The target is a DUF1934 domain-containing protein from Polycladospora coralii, or possibly one domain of it: MIPVKLMIESVIESDEAVNPEVIKQEMTGHLTIQDDEWILRYLEFAGTDEEVRTSVKSNPSQVTVVRKGAISYRQVYRLDRQTTSLIHTMAGETEMVVQTLSYDRQRVGNQGEIELSFYLDNAQERLGKYRLSIKWLEGVEDESA

The starting design is a 90-residue minibinder: MSEELYKALKKALREAFEYLLFVASESEEDIVELGMLSFKMDELLEKAKKEKYKENSEEIEKEAEEVIKEFKKLKKKIKKELEEREEENN

Predicted complex (target, then binder):
Amino acid sequence: MIPVKLMIESVIESDEAVNPEVIKQEMTGHLTIQDDEWILRYLEFAGTDEEVRTSVKSNPSQVTVVRKGAISYRQVYRLDRQTTSLIHTMAGETEMVVQTLSYDRQRVGNQGEIELSFYLDNAQERLGKYRLSIKWLEGVEDESA
Amino acid sequence: MSEELYKALKKALREAFEYLLFVASESEEDIVELGMLSFKMDELLEKAKKEKYKENSEEIEKEAEEVIKEFKKLKKKIKKELEEREEENN
Repeated sequence: MIPVKLMIESVIESDEAVNPEVIKQEMTGHLTIQDDEWILRYLEFAGTDEEVRTSVKSNPSQVTVVRKGAISYRQVYRLDRQTTSLIHTMAGETEMVVQTLSYDRQRVGNQGEIELSFYLDNAQERLGKYRLSIKWLEGVEDESA
Repeated sequence: MSEELYKALKKALREAFEYLLFVASESEEDIVELGMLSFKMDELLEKAKKEKYKENSEEIEKEAEEVIKEFKKLKKKIKKELEEREEENN
């Protein structure tokens, strides 16, 4: 396991939006590498009863995001087919369909990046086009033990 | 439902799912509220599609305006929390 600093950005891309809002998040986590598979893991609300655990698994053909906790889902992003996920919360559950439009990944030196763009649909509507960027810096050991 | 309100509702729903799925929240309570607002917006969009030739339903439009307002309020709260976390990490 390699400690990492993660920078996560999400953007809704719309033909009508001139300056789309970028939502930025920073957190720490860990990277595991097994052959061509990269596994990032991080926590939200660490040390609380409401903790959300997230894993992002990347290989050359797809990304699988698993979140467990106050929100739970498993979402697969792959260029060769649409995928479906079931989003669970205490408010209920809903199905999402993902059509992945682009997937790029790169790891050079102590830096890595996963870039995804995709459509999200629910039963009623194409919600929009989204971009998700996950970047990390490896070997950033924090001061805590 | 007016075309302008319908577009506003779709925009809010896209953003609500962005926050629900991809943005870390400060608490389970925020995640639950995001879920409730998202599901309500989705329900209102379905109702609007089924009534395309009926006379305007003031109840549906009022509910849409209220849910959008509540989502924008929650969005501001979450964005402020994200900014505070970045300041603490820097």

The site is mostly β-strand. The binder's first helix lies against target residues including I12, Y73, F118 and L127, its second runs past target M90 to T94, and its third reaches target E21. All structures and binding outcomes here are computed, and none is measured. Each variant is compared with the parent, the best design so far, and substituted positions are always the binder's.

## Positions 14 and 21

How would R to H at position 14 and L to I at position 21 change engagement with the target? They are predicted to weaken it. In the first helix, H14 keeps the arginine's partners and adds hydrogen bonds to the target backbone, while I21 trades target I87 for M96. Binder A24 loses its backbone hydrogen bond to target Q25. Neither substitution can be blamed individually.

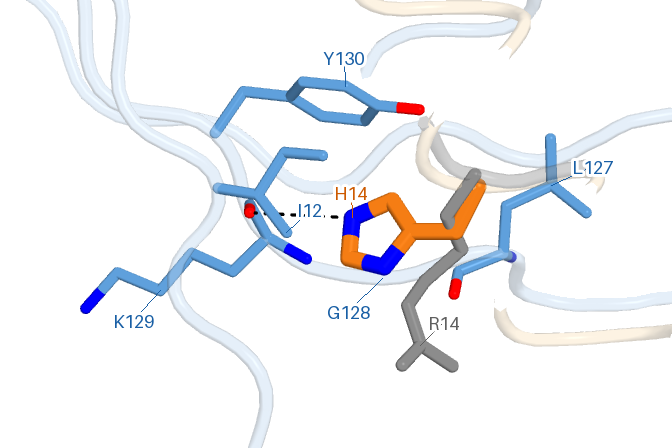
R to H at position 14 beside target I12 and L127 to Y130, with the old side chain gray, the new one orange and target residues blue. Throughout, dashed lines are the polar contacts of just the one model drawn; the discussion ignores those that don't recur across predictions.

## Positions 21, 32 and 39

Taken together, are L to V at position 21, V to L at position 32 and F to K at position 39 affinity-enhancing, reducing or neutral? Strongly affinity-reducing, by prediction. V21 also trades target I87 for M96, and L32 adds target A91. F39, in the second helix, covers target A91 to T94, whereas K39 only hydrogen-bonds to the E93 backbone. Losing that nonpolar cover may be costly.

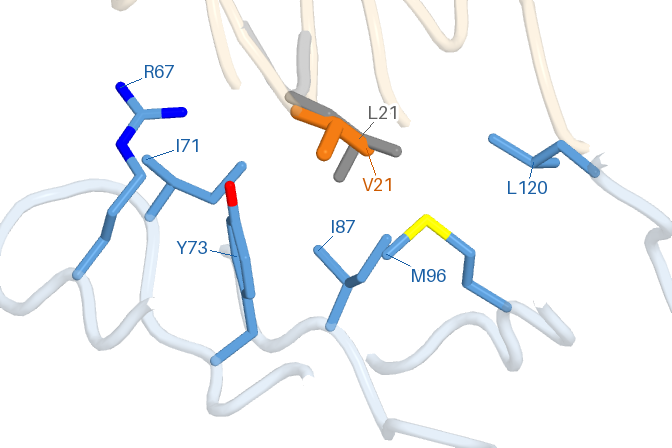
L to V at position 21, with target Y73, I87 and M96.

## Positions 20, 39 and 82

With L to I at position 20, F to L at position 39 and L to S at position 82, would the complex be more or less stable? Much less stable, as modelled. I20 adds target Y73 and I87, but neighboring L21 loses I87 and its backbone hydrogen bond to target R67. L39 gives up target E93, and position 82 remains peripheral. The first helix may sit less well.

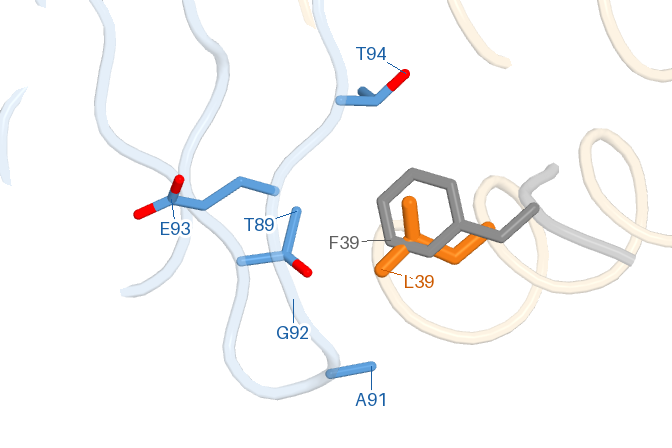
F to L at position 39, with target T89 and A91 to T94.

## Positions 25, 28 and 32

Suppose S to M at position 25, E to R at position 28 and V to L at position 32 go in: is that an upgrade? No, the prediction is more of a wash. R28 replaces a like-charge pairing with target E50 by a salt bridge to target D49, and L32 adds target A91. M25 only grazes the surface. The better charge match brings no net gain.

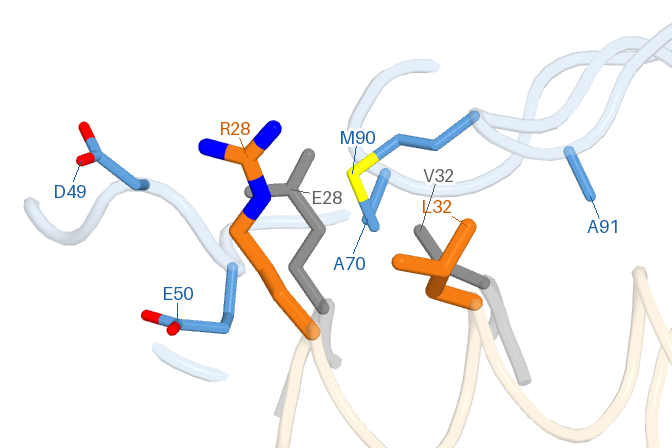
E to R at position 28 and V to L at position 32, with target D49, E50, M90 and A91.

## Positions 13, 24 and 28

Do L to Y at position 13, A to M at position 24 and E to D at position 28 strengthen the binder's hold? No, predicted binding gets weaker. Y13 hydrogen-bonds to target N122, and M24 reaches from its loop to target M27, Y42 and T54. However, the shorter D28 loses its packing while staying near negative target E50. Binder K10 and E18 also lose their bonds to target E125 and S10, which may outweigh the gains.

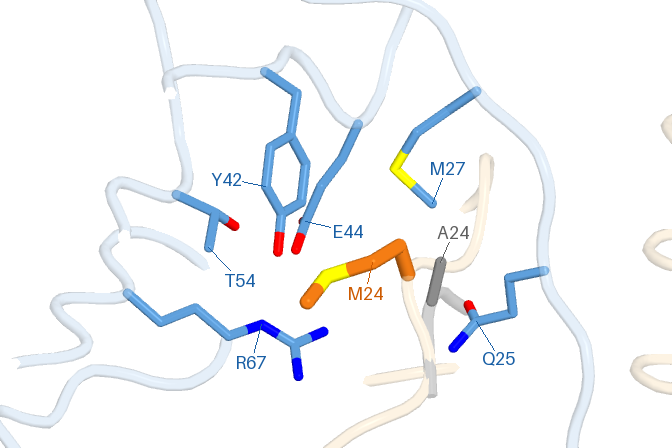
A to M at position 24, with target Q25, M27, Y42 and T54.

## Positions 21 and 31

How would L to M at position 21 and I to N at position 31 change engagement? They are predicted to strengthen it, and this variant becomes the parent. M21 keeps its backbone hydrogen bonds to target R67 and Y73, and exchanges I87 for M96, F118 and L120. Its long, flexible side chain plausibly fits this hydrophobic patch better than branched ones. N31 gives up target I71 but hydrogen-bonds to E50, so the credit may be shared.

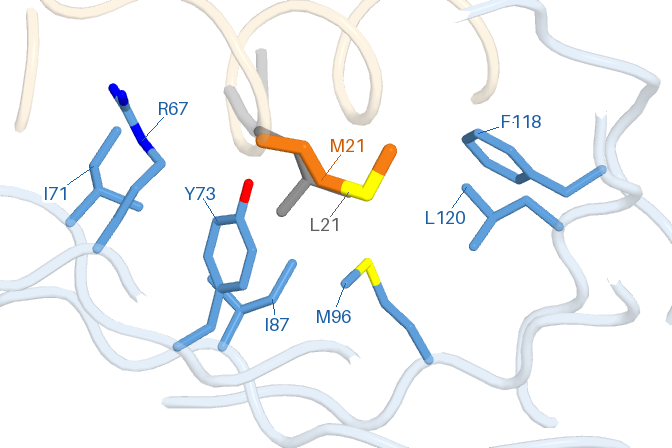
L to M at position 21, with target Y73, I87, M96, F118 and L120.

## Positions 39 and 85

Which category fits F to L at position 39 with R to Q at position 85? Affinity-neutral, in the prediction. L39 keeps target A91 and G92 but releases E93 and T94, and Q85 touches target F45 as the arginine does. An aromatic ring at position 39 appears dispensable.

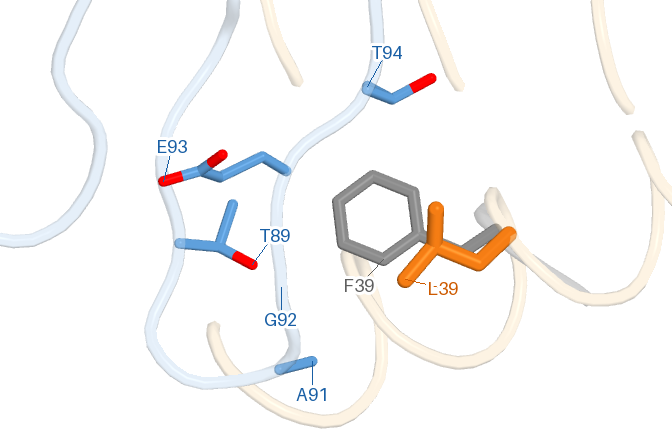
F to L at position 39, with target A91 to T94.

## Positions 35, 86 and 90

Would G to D at position 35, E to Y at position 86 and N to S at position 90 make the complex more or less stable? Far less stable by prediction, with no reliable binding pose and thus no new contacts to read. In the parent, G35 lies near target T89 and A91, E86 meets target Q25 and E26, and N90 has no steady partner. Aspartate may bring charge and bulk where glycine leaves little room.

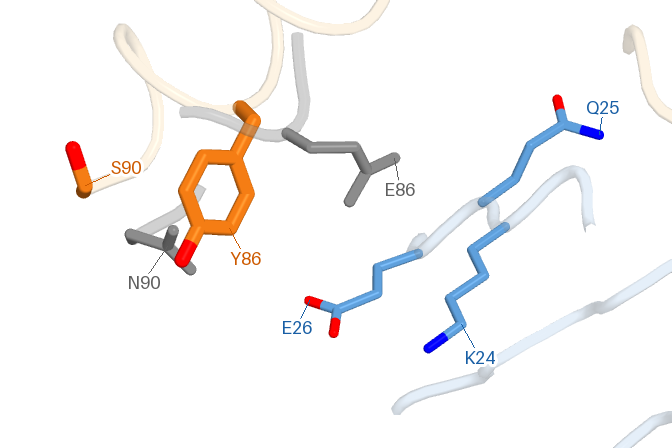
E to Y at position 86 and N to S at position 90, overlaid on the parent's pose near target K24, Q25 and E26.

## Positions 22 and 26

Would F to Y at position 22 with E to L at position 26 be an upgrade? No, a large predicted downgrade. F22 rests against target S10, F118 and L132, with a backbone hydrogen bond to Q25. Y22 retains only F118 and hydrogen-bonds to target Y77, suggesting that the hydroxyl displaces the ring. In the loop, L26 loosens the contact with target F45.

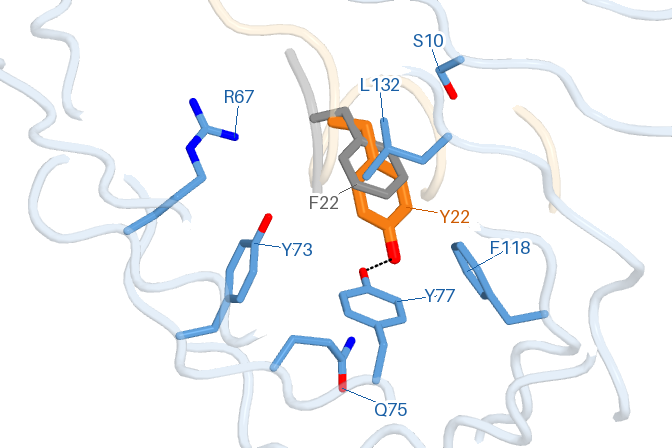
F to Y at position 22, with target S10, Y77, F118 and L132.

## Positions 26, 46 and 86

Do E to F at position 26, E to Y at position 46 and E to P at position 86 tighten the hold? No, computed binding is much weaker. F26 and Y46 keep their partners, target F45 and Q124. P86 loses target Q25 and E26, and proline may disturb the third helix. Binder M21 also slips from target M96.

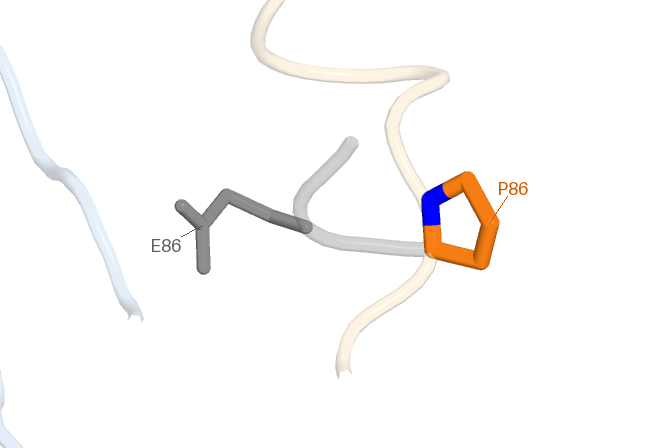
E to P at position 86, with the parent overlaid on the new pose and no target residue near enough to draw.

## Positions 14, 75 and 86

How would R to F at position 14, K to R at position 75 and E to R at position 86 affect engagement? They are expected to weaken it. F14 touches more of the target but loses the hydrogen bonds to L127 and Y130. R75 lacks the lysine's salt bridge to target E21, and R86 leaves target Q25 and E26 for K24. Extra packing apparently fails to offset these losses.

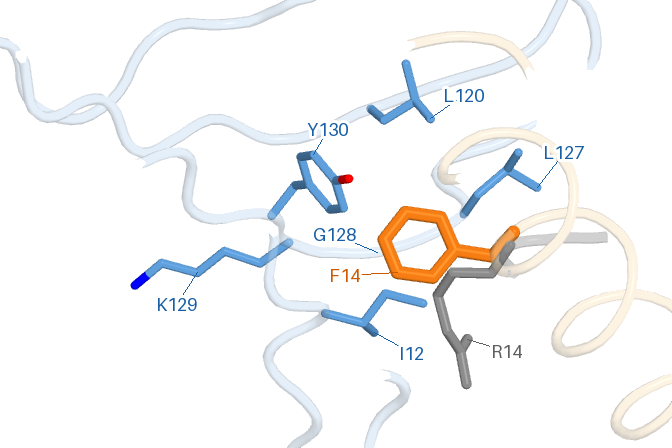
R to F at position 14, with target I12, L120 and L127 to Y130.

## Positions 28 and 45

How should E to D at position 28 with L to F at position 45 be categorised? As affinity-neutral in the model. D28 gains a hydrogen bond to target T48, and F45, in the second helix, spreads from target E125 to A123 and L127. Binder M21 loses its backbone bond to target R67, so gains and losses may cancel.

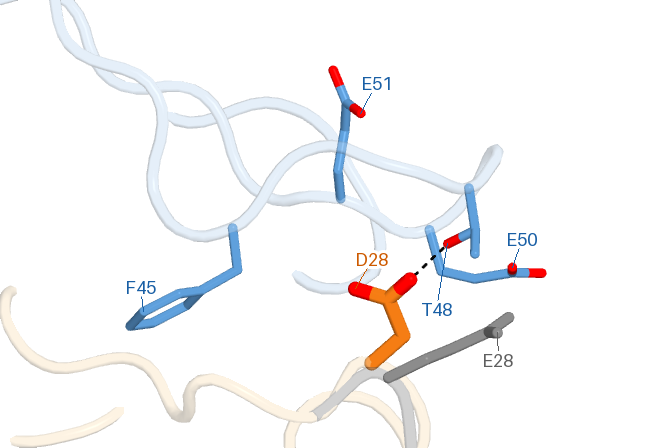
E to D at position 28 near target T48 and E50, with the parent overlaid on the new pose.

## Positions 15 and 19

With E to V at position 15 and Y to K at position 19, is the complex more or less stable? Much less stable, as predicted. V15 leaves target I12 for E21, and K19 hardly reaches target I23, the tyrosine's partner. Binder R14 also loses its packing against target I12 and Y130, suggesting that the first helix loosens from these hydrophobic residues.

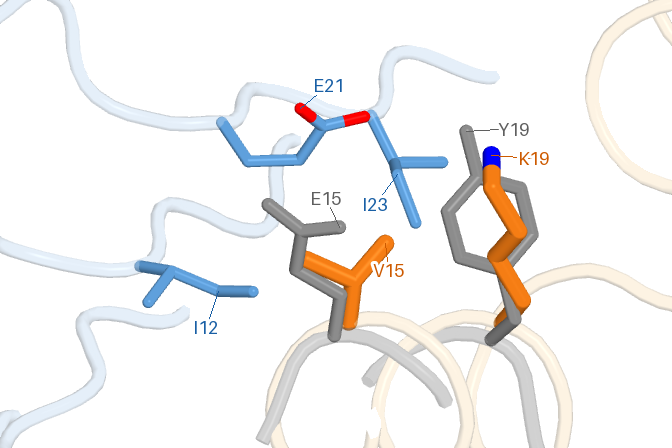
E to V at position 15 and Y to K at position 19, with target I12, E21 and I23.

## Positions 21, 24 and 42

Would M to F at position 21, A to F at position 24 and D to L at position 42 be an upgrade? No, a predicted wash. F21 stays in the hydrophobic patch, and F24 reaches target I8, M27 and Y42, which alanine cannot. L42 touches target T94 but loses the hydrogen bond to N122. The pose shifts, perhaps accommodating the rings at the expense of other contacts.

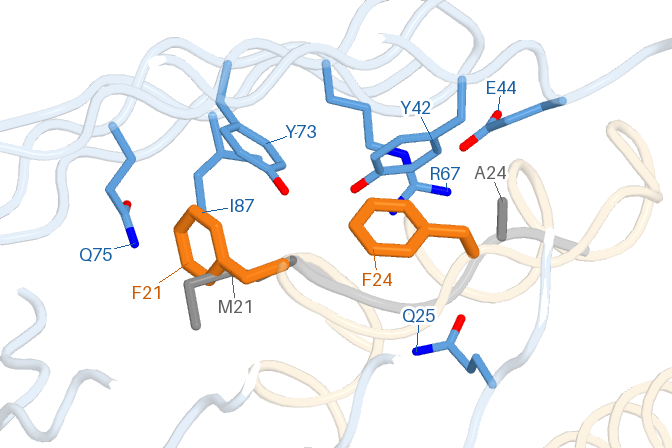
M to F at position 21 and A to F at position 24, with target Y42, R67, Y73 and I87.

## Positions 21 and 28

Do M to D at position 21 and E to N at position 28 strengthen the hold? No, predicted binding falls sharply, and the model cannot place the binder with confidence. Position 28, beside target E50, accepts other residues in earlier variants. The likelier cause is a charge at position 21, facing target M96, F118 and L120.

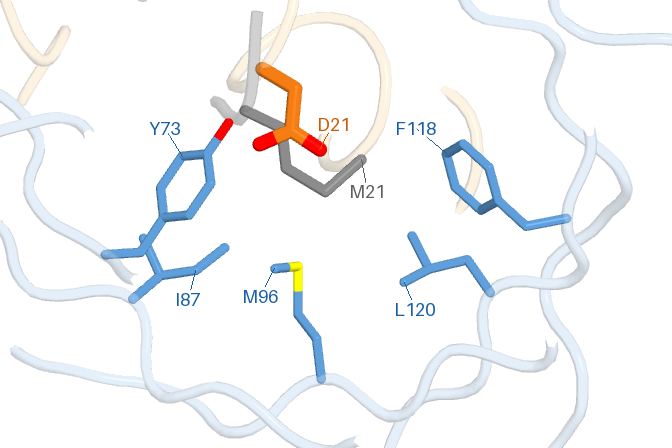
M to D at position 21, overlaid on the parent's pose near target M96, F118 and L120.

## Positions 20 and 25

How would L to Y at position 20 and S to M at position 25 change engagement? They are predicted to weaken it greatly. Y20 leaves target I71 for T89 and hydrogen-bonds to the H88 backbone, while binder E86 loses its bond to target E26. M25 remains marginal and appears in an earlier neutral variant, so suspicion falls on the tyrosine's fit.

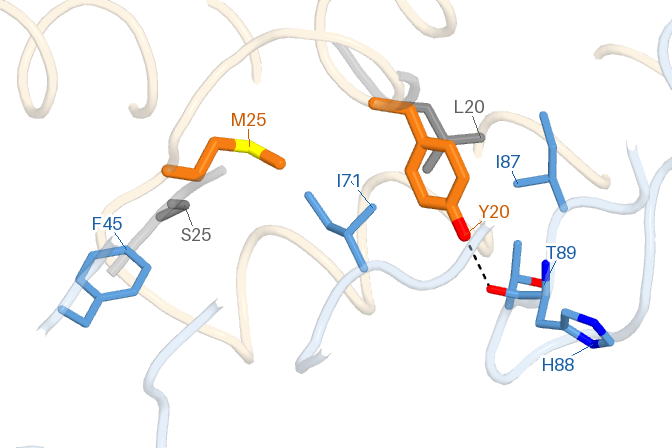
L to Y at position 20 and S to M at position 25, with target F45, I71 and I87 to T89.

## Positions 19, 39 and 86

Which category fits Y to M at position 19, F to L at position 39 and E to Y at position 86? Affinity-enhancing by prediction, and all are kept. Y86 lies along target K24, Q25 and E26, removing a like-charge pairing with E26, which now hydrogen-bonds to binder N90. M19 only brushes target I23, but binder K79 now contacts it. L39 keeps target A91, G92 and T94. No substitution is isolated, and both L39 and Y86 also occur in much poorer variants, so context seems to matter.

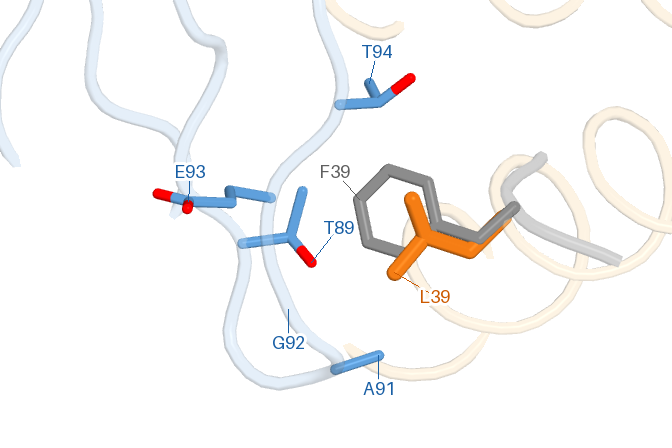
F to L at position 39, with target A91 to T94.

## What this target wants

The best design carries M19, M21, N31, L39 and Y86, and its confidently modelled interface is predicted to improve on the start: MSEELYKALKKALREAFEMLMFVASESEEDNVELGMLSLKMDELLEKAKKEKYKENSEEIEKEAEEVIKEFKKLKKKIKKELEERYEENN

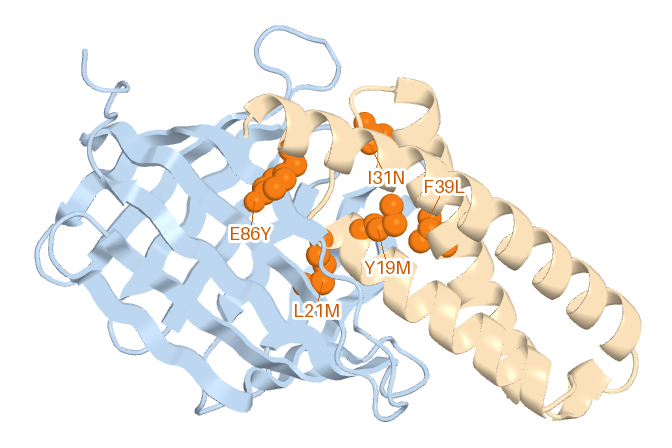
The final complex, with the target pale blue, the binder pale orange and the substituted side chains as orange spheres.

The predictions favor a first helix with a hydrophobic core of contacts: F17 against target L120 and L127, L20 against I87, a long nonpolar residue such as methionine at position 21 against Y73, M96 and F118, and F22 against F118 and L132. Around it, they favor keeping R14 and E15 at target I12, E18 hydrogen-bonded to target S10, and K10 and K49 paired with target E125.

Elsewhere they favor polar N31 near target E50, leucine or phenylalanine at position 39, and, in the final combination, tyrosine at position 86. Position 28 seems tolerant, and added bulk at position 24 brings no predicted gain.

Although these substitutions are only tested in combination, the predictions argue against isoleucine, valine or aspartate at position 21, tyrosine at 22, lysine at 19 or 39, aspartate at 35, proline at 86, and replacing R14, L20 or the binder's E26.